Antibody Fv variants against a Dehalococcoides iron-sulfur cluster-binding protein

Target, an iron-sulfur cluster-binding protein from Dehalococcoides: MQSNNQTPAPRHNPGDFIPVINTSKCEGDGECTVACPNGVFEIYKLSAEEKSQLPFFARLKVSAHGSKQARLVHPERCEGCGTCVSACHEKAIKLKRTQNSG

Starting Fv, with heavy chain (HC) and light chain (LC) each numbered sequentially: VH: QVQLQQSGPRLVRPSQTLSLTCAISGDSLKARFVQWSWIRQSPSRGLEWLGRTYVLYGNFDDYAVSVKSRITVNPDTSRNQFTLQLNSVTPEDTALYYCARLYRKPGGTGFFFDYWGQGTLVTVSS VL: QSALTQPASVSGSPGQSITISCTGTSSDVGYRDYVSWYQQHPDKAPKVLLYEVSKRPSGVSSRFSGSKSGNTASLTISGLQAEDQADYHCSSEDTNYQWVFGGGTKLTVL

Predicted structure:
């Protein structure tokens, strides 16, 4: 048994970072929505048009999971804590520093 | 089979700290897709969400604005329980206090409170 | 002071249908599909009936159904039974990732 009570990631000013979701990897199970303290994400169902823009194997994977994906609904609230990155088992989320973080 | 068992004193004096414990069986504080919450109920305000804690892929707490300056929710993963501390109580804090599991189904969009403790009536009185 | 508005009481006869309303704002009930409903019998903890406006957890009778239009959600109970006599609470997550409850509705089955 291992404790996962690691030191919380530092909180940054909102807007310094934005999550980036790789739709090809995302399975839409929603742990990111549970792990985010600020309600940045939601789970939604891709339209047929949105799915058509994915590579072939990504379309198969996405359809196997009911065409559900994470999307950003409040990216402006992201504090750069990294919890969503840790929560995503498919490694579909990374944080990107914005150009205007100065 | 998830059960939330509450404990703590039922009478608290004004200006003191209200402290309650919620022990979890049949589930873990660190379970996926869950957060852990305190809610209270009074005739004048009905059900009122107080705060939550999350401890799986990081640690955070979040509190209702109305009590934010006085409340702490403390998880204890080694004992599989979490506590409520509410400082500087007044008779307005007299209520039936519940702990509850806050669940978001995999692939779902909304949280709901799917398991509740039995409730602890706390009276704040001289 | 952001309690959702529910009627204080409703009543119906066995076998009939009743509807309980839950009115909020665009920042809670109208924001997303985050409305849930809870049944509470005397001296018992609330029990969830519906989540995400209209979805039923396992074990909840199909006599309970839900809908939403704009800032108002509705719980409908069809085929009323004596055991449905209880308090009913709506709840919604708001835009600030907090929860707000309705004031509760006492259902009397006559």

All structures and outcomes here are computed, not measured, and real binding may differ.

1. Is N to Q at HC position 59 affinity-enhancing, affinity-reducing or affinity-neutral? Prediction: Affinity-enhancing. In CDR-H2, N59 only grazes target N5, Q6 and P8, whereas Q59 hydrogen-bonds to target N4. The extra methylene may help the amide reach the target's N-terminal stretch. This design becomes the parent.

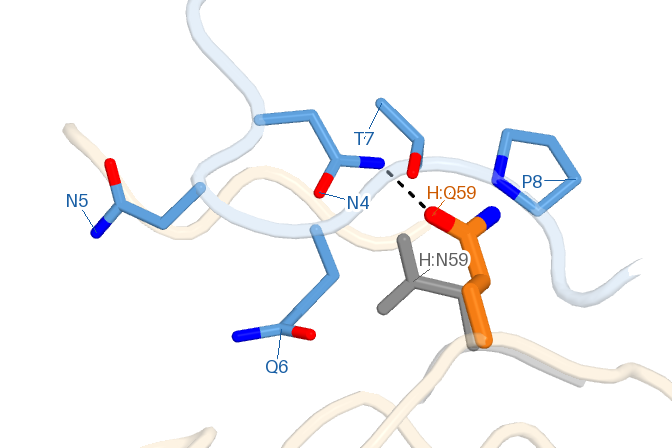
N to Q at HC 59, with the old side chain gray, the new one orange and target N4 through P8 blue. Only one of the repeated predictions is pictured each time, with dashes for its possible hydrogen bonds; only those that persist from model to model count as bonds in the text.

2. If we swap R to F at HC position 104, does the binder hold the target any differently? Prediction: Yes, it loses much of its hold. R104, in CDR-H3, hydrogen-bonds to target T33 and rests against target T33 and V34. The variant cannot be placed reliably, but a wholly nonpolar ring may suit the threonine hydroxyl poorly. The parent stays.

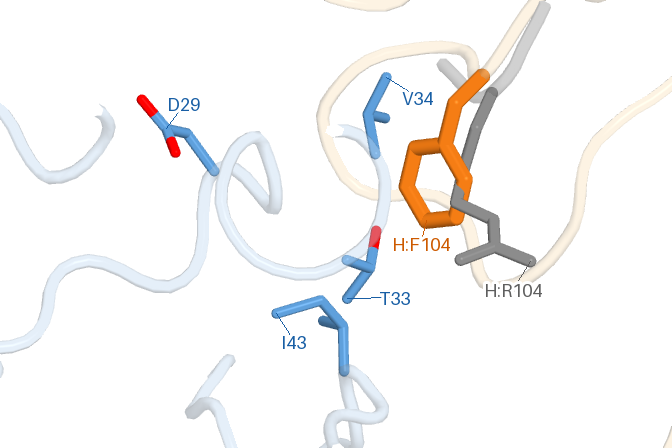
R to F at HC 104, laid onto the parent's pose, with target D29, T33, V34 and I43.

3. Should T to N at LC position 95 be considered a downgrade from the parent? Prediction: No, essentially a lateral move. Either residue bonds to target R77 through the CDR-L3 backbone, so the side chain probably matters little. T95 stays.

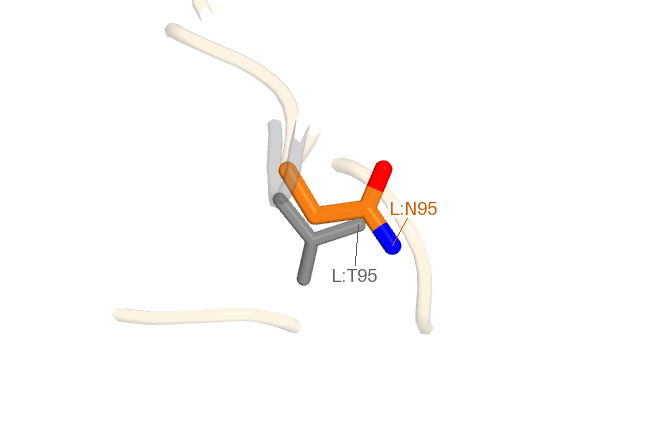
T to N at LC 95, with no target residue near enough to draw.

4. What is the verdict on Y to T at HC position 57? Prediction: Strongly detrimental. Y57, in CDR-H2, lies against target E31, S86 and A87 and hydrogen-bonds to target H89. No dependable complex emerges with threonine, which is probably too short to span this patch. Y57 is kept.

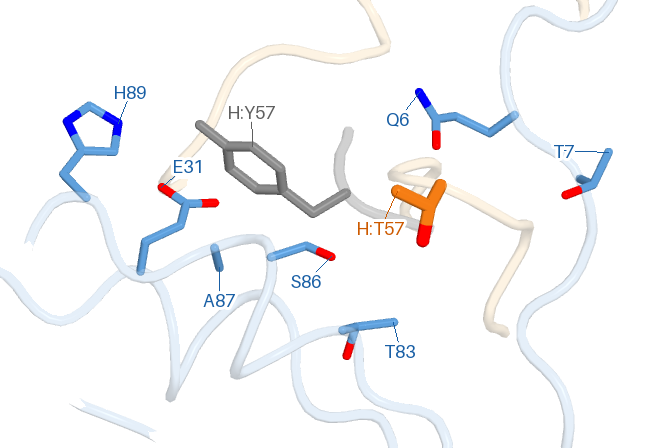
Y to T at HC 57, laid onto the parent's pose, with target E31, S86, A87 and H89.

5. What does G to V at HC position 58 do to affinity? Prediction: It lowers it sharply. G58, in CDR-H2, only brushes target Q6 and T83, too little contact to explain the loss, and the variant's placement is uncertain. A branched side chain may crowd the site or disturb a backbone shape that glycine allows. The edit is dropped.

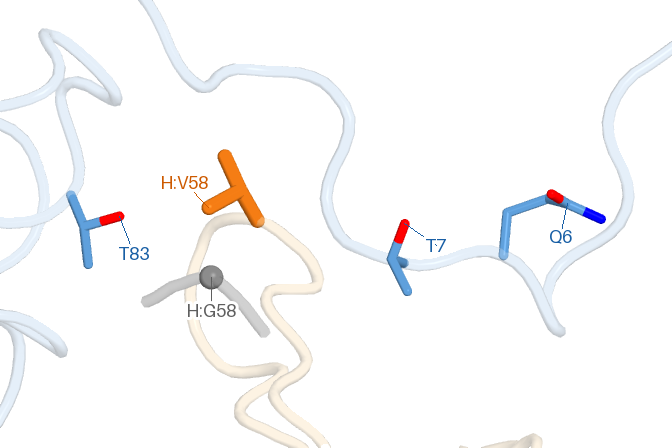
G to V at HC 58, with target Q6, T7 and T83.

6. True or false: with R to Y at LC position 32, the design binds less tightly than the parent? Prediction: True, far less tightly. This CDR-L1 arginine forms a salt bridge with target E42, despite the like charge of target R71 nearby. The variant has no trustworthy pose, plausibly because neutral tyrosine cannot replace the charge pair. The arginine stays.

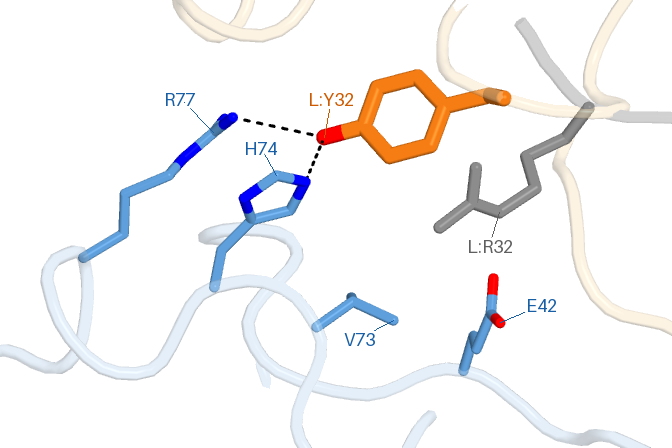
R to Y at LC 32, with target E42, V73, H74 and R77.

7. Is R to Y at HC position 104 affinity-enhancing, affinity-reducing or affinity-neutral? Prediction: Affinity-neutral. Y104 gives up the hydrogen bond to target T33 but covers target G30 as well as T33 and V34. Elsewhere, HC F33 and Y54 lose hydrogen bonds to target E31, while HC R32 and Q59 gain contacts. Since phenylalanine fares so much worse, the hydroxyl may be what makes a ring tolerable here. The parent stays.

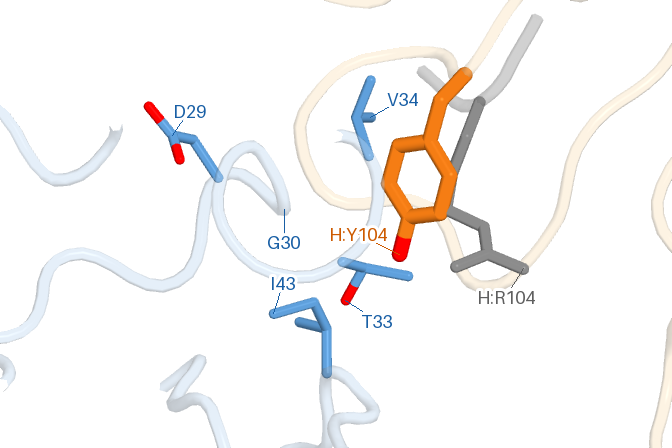
R to Y at HC 104, with target G30, T33 and V34.

8. If we swap R to K at HC position 104, does the binder's hold change? Prediction: Yes, it holds on better. Lysine keeps the hydrogen bond to target T33 and the packing against target T33 and V34. Target E31 gains packing from HC R32 and loses its bond to HC Y54. These contacts do not clearly explain the gain, though a smaller charged tip may fit more easily. This design becomes the parent.

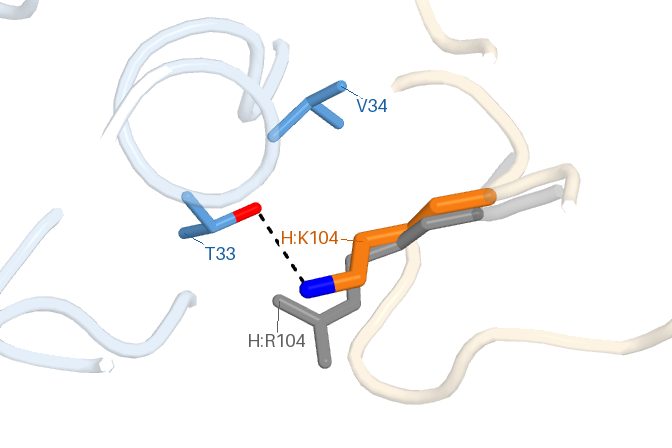
R to K at HC 104, with target T33 and V34.

9. Is Y to R at LC position 97 a downgrade from the parent? Prediction: No, an upgrade. Y97, in CDR-L3, hydrogen-bonds to the backbone of target T33 and C36 and lies along target P37, N38 and G39. R97 instead bonds to the backbone of target P37 and leans on target N38. The footprint shrinks, so the benefit may come from pairing a charged donor with a backbone carbonyl. R97 joins the parent.

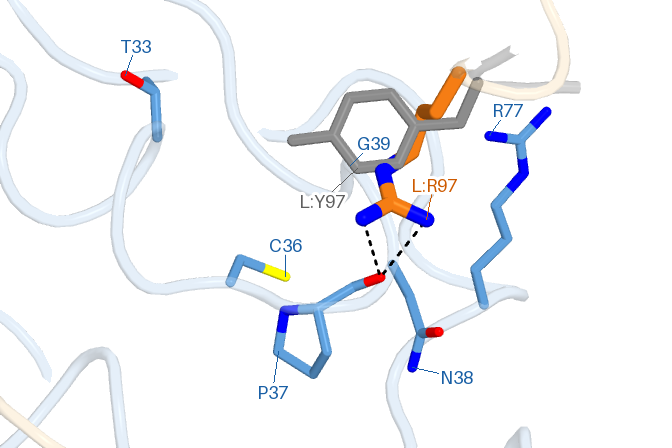
Y to R at LC 97, with target T33, C36, P37, N38 and G39.

10. What is the verdict on F to W at HC position 60? Prediction: Neutral. Both rings sit against target A35, C36 and P37. Tryptophan adds a hydrogen bond to the backbone of target A35, and its CDR-H2 neighbours Y57 and Q59 gain contacts, yet no advantage follows. The shared packing may be what counts. F60 stays.

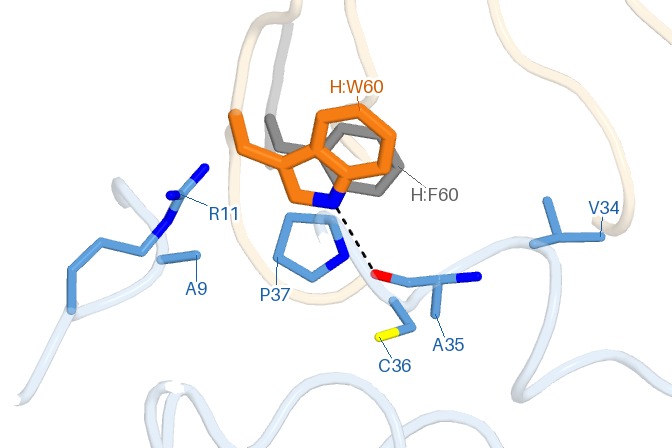
F to W at HC 60, with target A35, C36 and P37.

11. What does T to D at LC position 95 do to affinity? Prediction: It leaves it about unchanged. The backbone bond to target R77 persists, and aspartate makes no salt bridge to it. Elsewhere, HC T77 meets target N4, and LC R97 comes near the like charge of target R77. Again the side chain seems unimportant, and T95 stays.

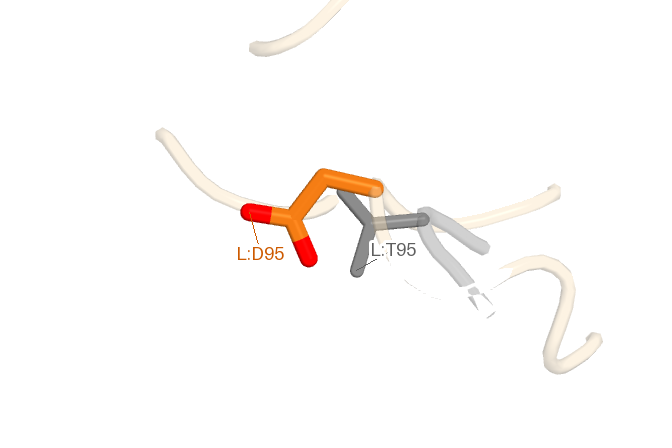
T to D at LC 95, with no target residue close enough to show.

12. True or false: with P to K at HC position 106, the design binds less tightly than the parent? Prediction: False; binding is roughly equal. P106, in CDR-H3, hardly reaches target D29. Lysine settles against that aspartate, but HC R32 loses its salt bridge to it, so the changes may cancel. P106 is kept.

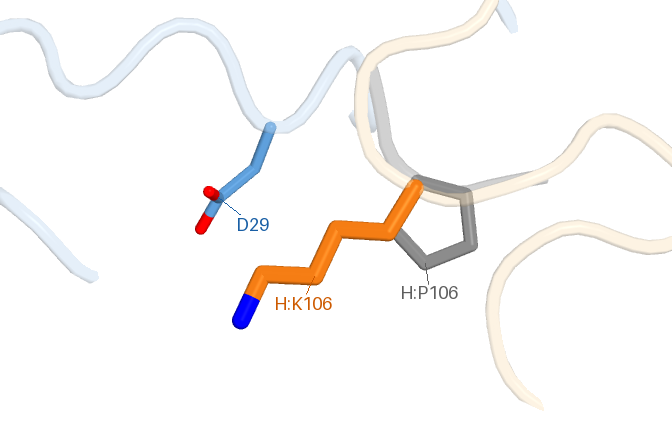
P to K at HC 106, with target D29.

13. Is Y to M at HC position 54 affinity-enhancing, affinity-reducing or affinity-neutral? Prediction: Affinity-reducing. Y54, in CDR-H2, covers the target's helical V34 and A35, while methionine reaches only A35. HC Y57, Q59 and F60 also lose contacts, suggesting that the ring helps position the loop. The parent stays.

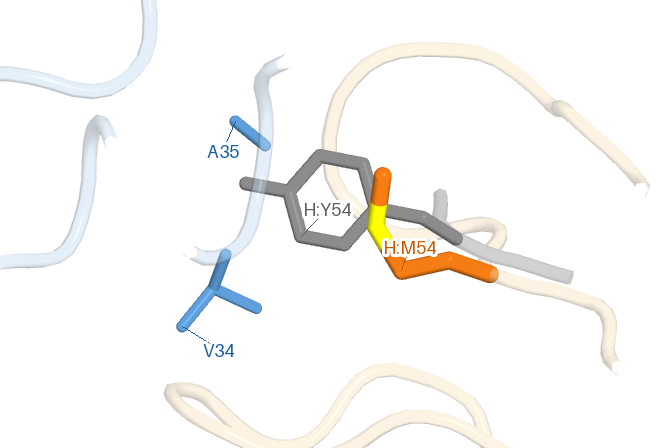
Y to M at HC 54, with target V34 and A35.

14. If we swap Q to N at HC position 59, does the binder hold on any differently? Prediction: Not really; about the same as before. In the current parent, Q59 rests on target Q6. Asparagine bonds to that residue's backbone and touches target P8. This reverses the edit of design 1 at no clear cost, so glutamine's advantage may depend on the rest of the interface. Q59 stays.

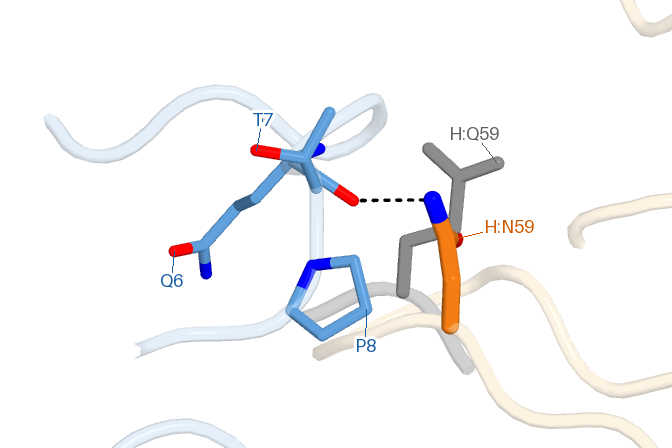
Q to N at HC 59, with target Q6, T7 and P8.

15. Should R to L at HC position 32 count as a downgrade? Prediction: Yes, a large one. This CDR-H1 arginine forms salt bridges with target D29 and E31, whereas leucine keeps only the packing against E31. New contacts from HC F33 and Y54 fail to compensate, suggesting that this acidic patch needs a positive partner. The arginine stays.

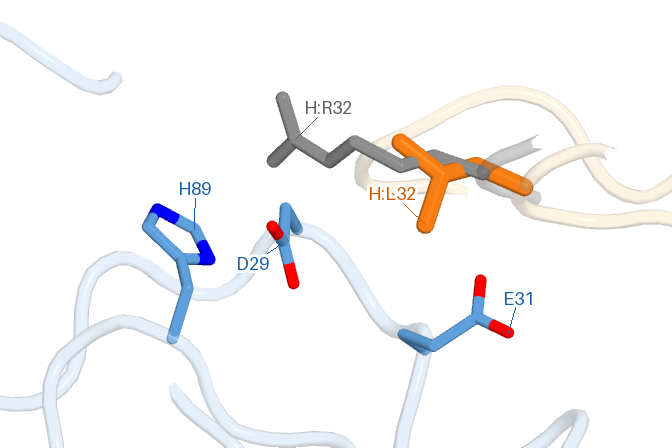
R to L at HC 32, with target D29, E31 and H89.

16. What is the verdict on Y to N at HC position 54? Prediction: Detrimental. Asparagine trades the packing against target V34 and A35 for a hydrogen bond to the V34 backbone. HC Y57 takes up that packing but loses target S86 and H89, and HC R32 no longer packs against target E31. As with methionine, removing the ring seems to unsettle its neighbours. Y54 is kept.

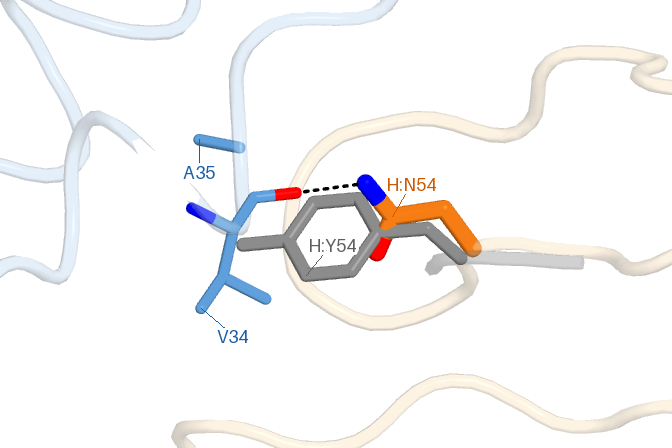
Y to N at HC 54, with target V34 and A35.

The best overall is design 9, which carries N to Q at HC position 59, R to K at HC position 104 and Y to R at LC position 97. It is predicted to bind far better than the start, and its interface is modelled with confidence.

Final sequence: VH: QVQLQQSGPRLVRPSQTLSLTCAISGDSLKARFVQWSWIRQSPSRGLEWLGRTYVLYGQFDDYAVSVKSRITVNPDTSRNQFTLQLNSVTPEDTALYYCARLYKKPGGTGFFFDYWGQGTLVTVSS VL: QSALTQPASVSGSPGQSITISCTGTSSDVGYRDYVSWYQQHPDKAPKVLLYEVSKRPSGVSSRFSGSKSGNTASLTISGLQAEDQADYHCSSEDTNRQWVFGGGTKLTVL

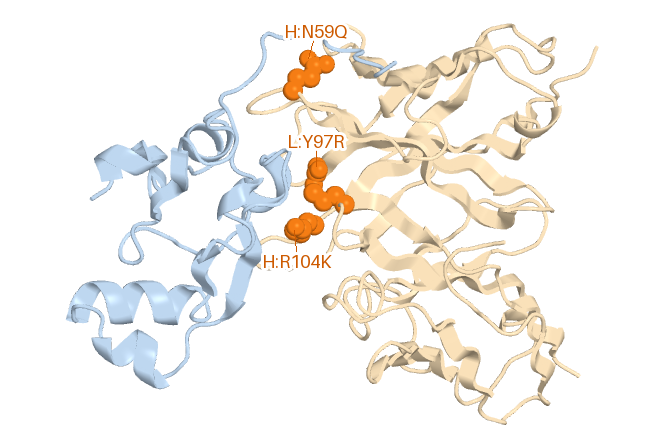
The whole final complex, with the target pale blue, the binder pale orange and side chains that differ from the start as orange spheres.

Against this target, the predictions favor positive charge opposite the acidic residues: HC R32 for target D29 and E31, and LC R32 for target E42. They favor aromatic rings in CDR-H2, with Y54 over target V34 and A35, Y57 reaching target S86, A87 and H89, and either F or W at position 60. At HC 104, beside target T33 and V34, a polar tip appears to matter, and lysine does best of those tried. At LC 97, arginine is preferred to tyrosine against the target's P37 and N38 loop. LC 95 and HC 106 tolerate the edits tried, and HC 59 accepts either amide in the final setting.

The predictions argue against neutral replacements for either R32, non-aromatic residues at HC 54 or 57, valine in place of HC G58, and phenylalanine at HC 104. They also suggest that a new hydrogen bond is poor payment for a lost ring or a lost charge.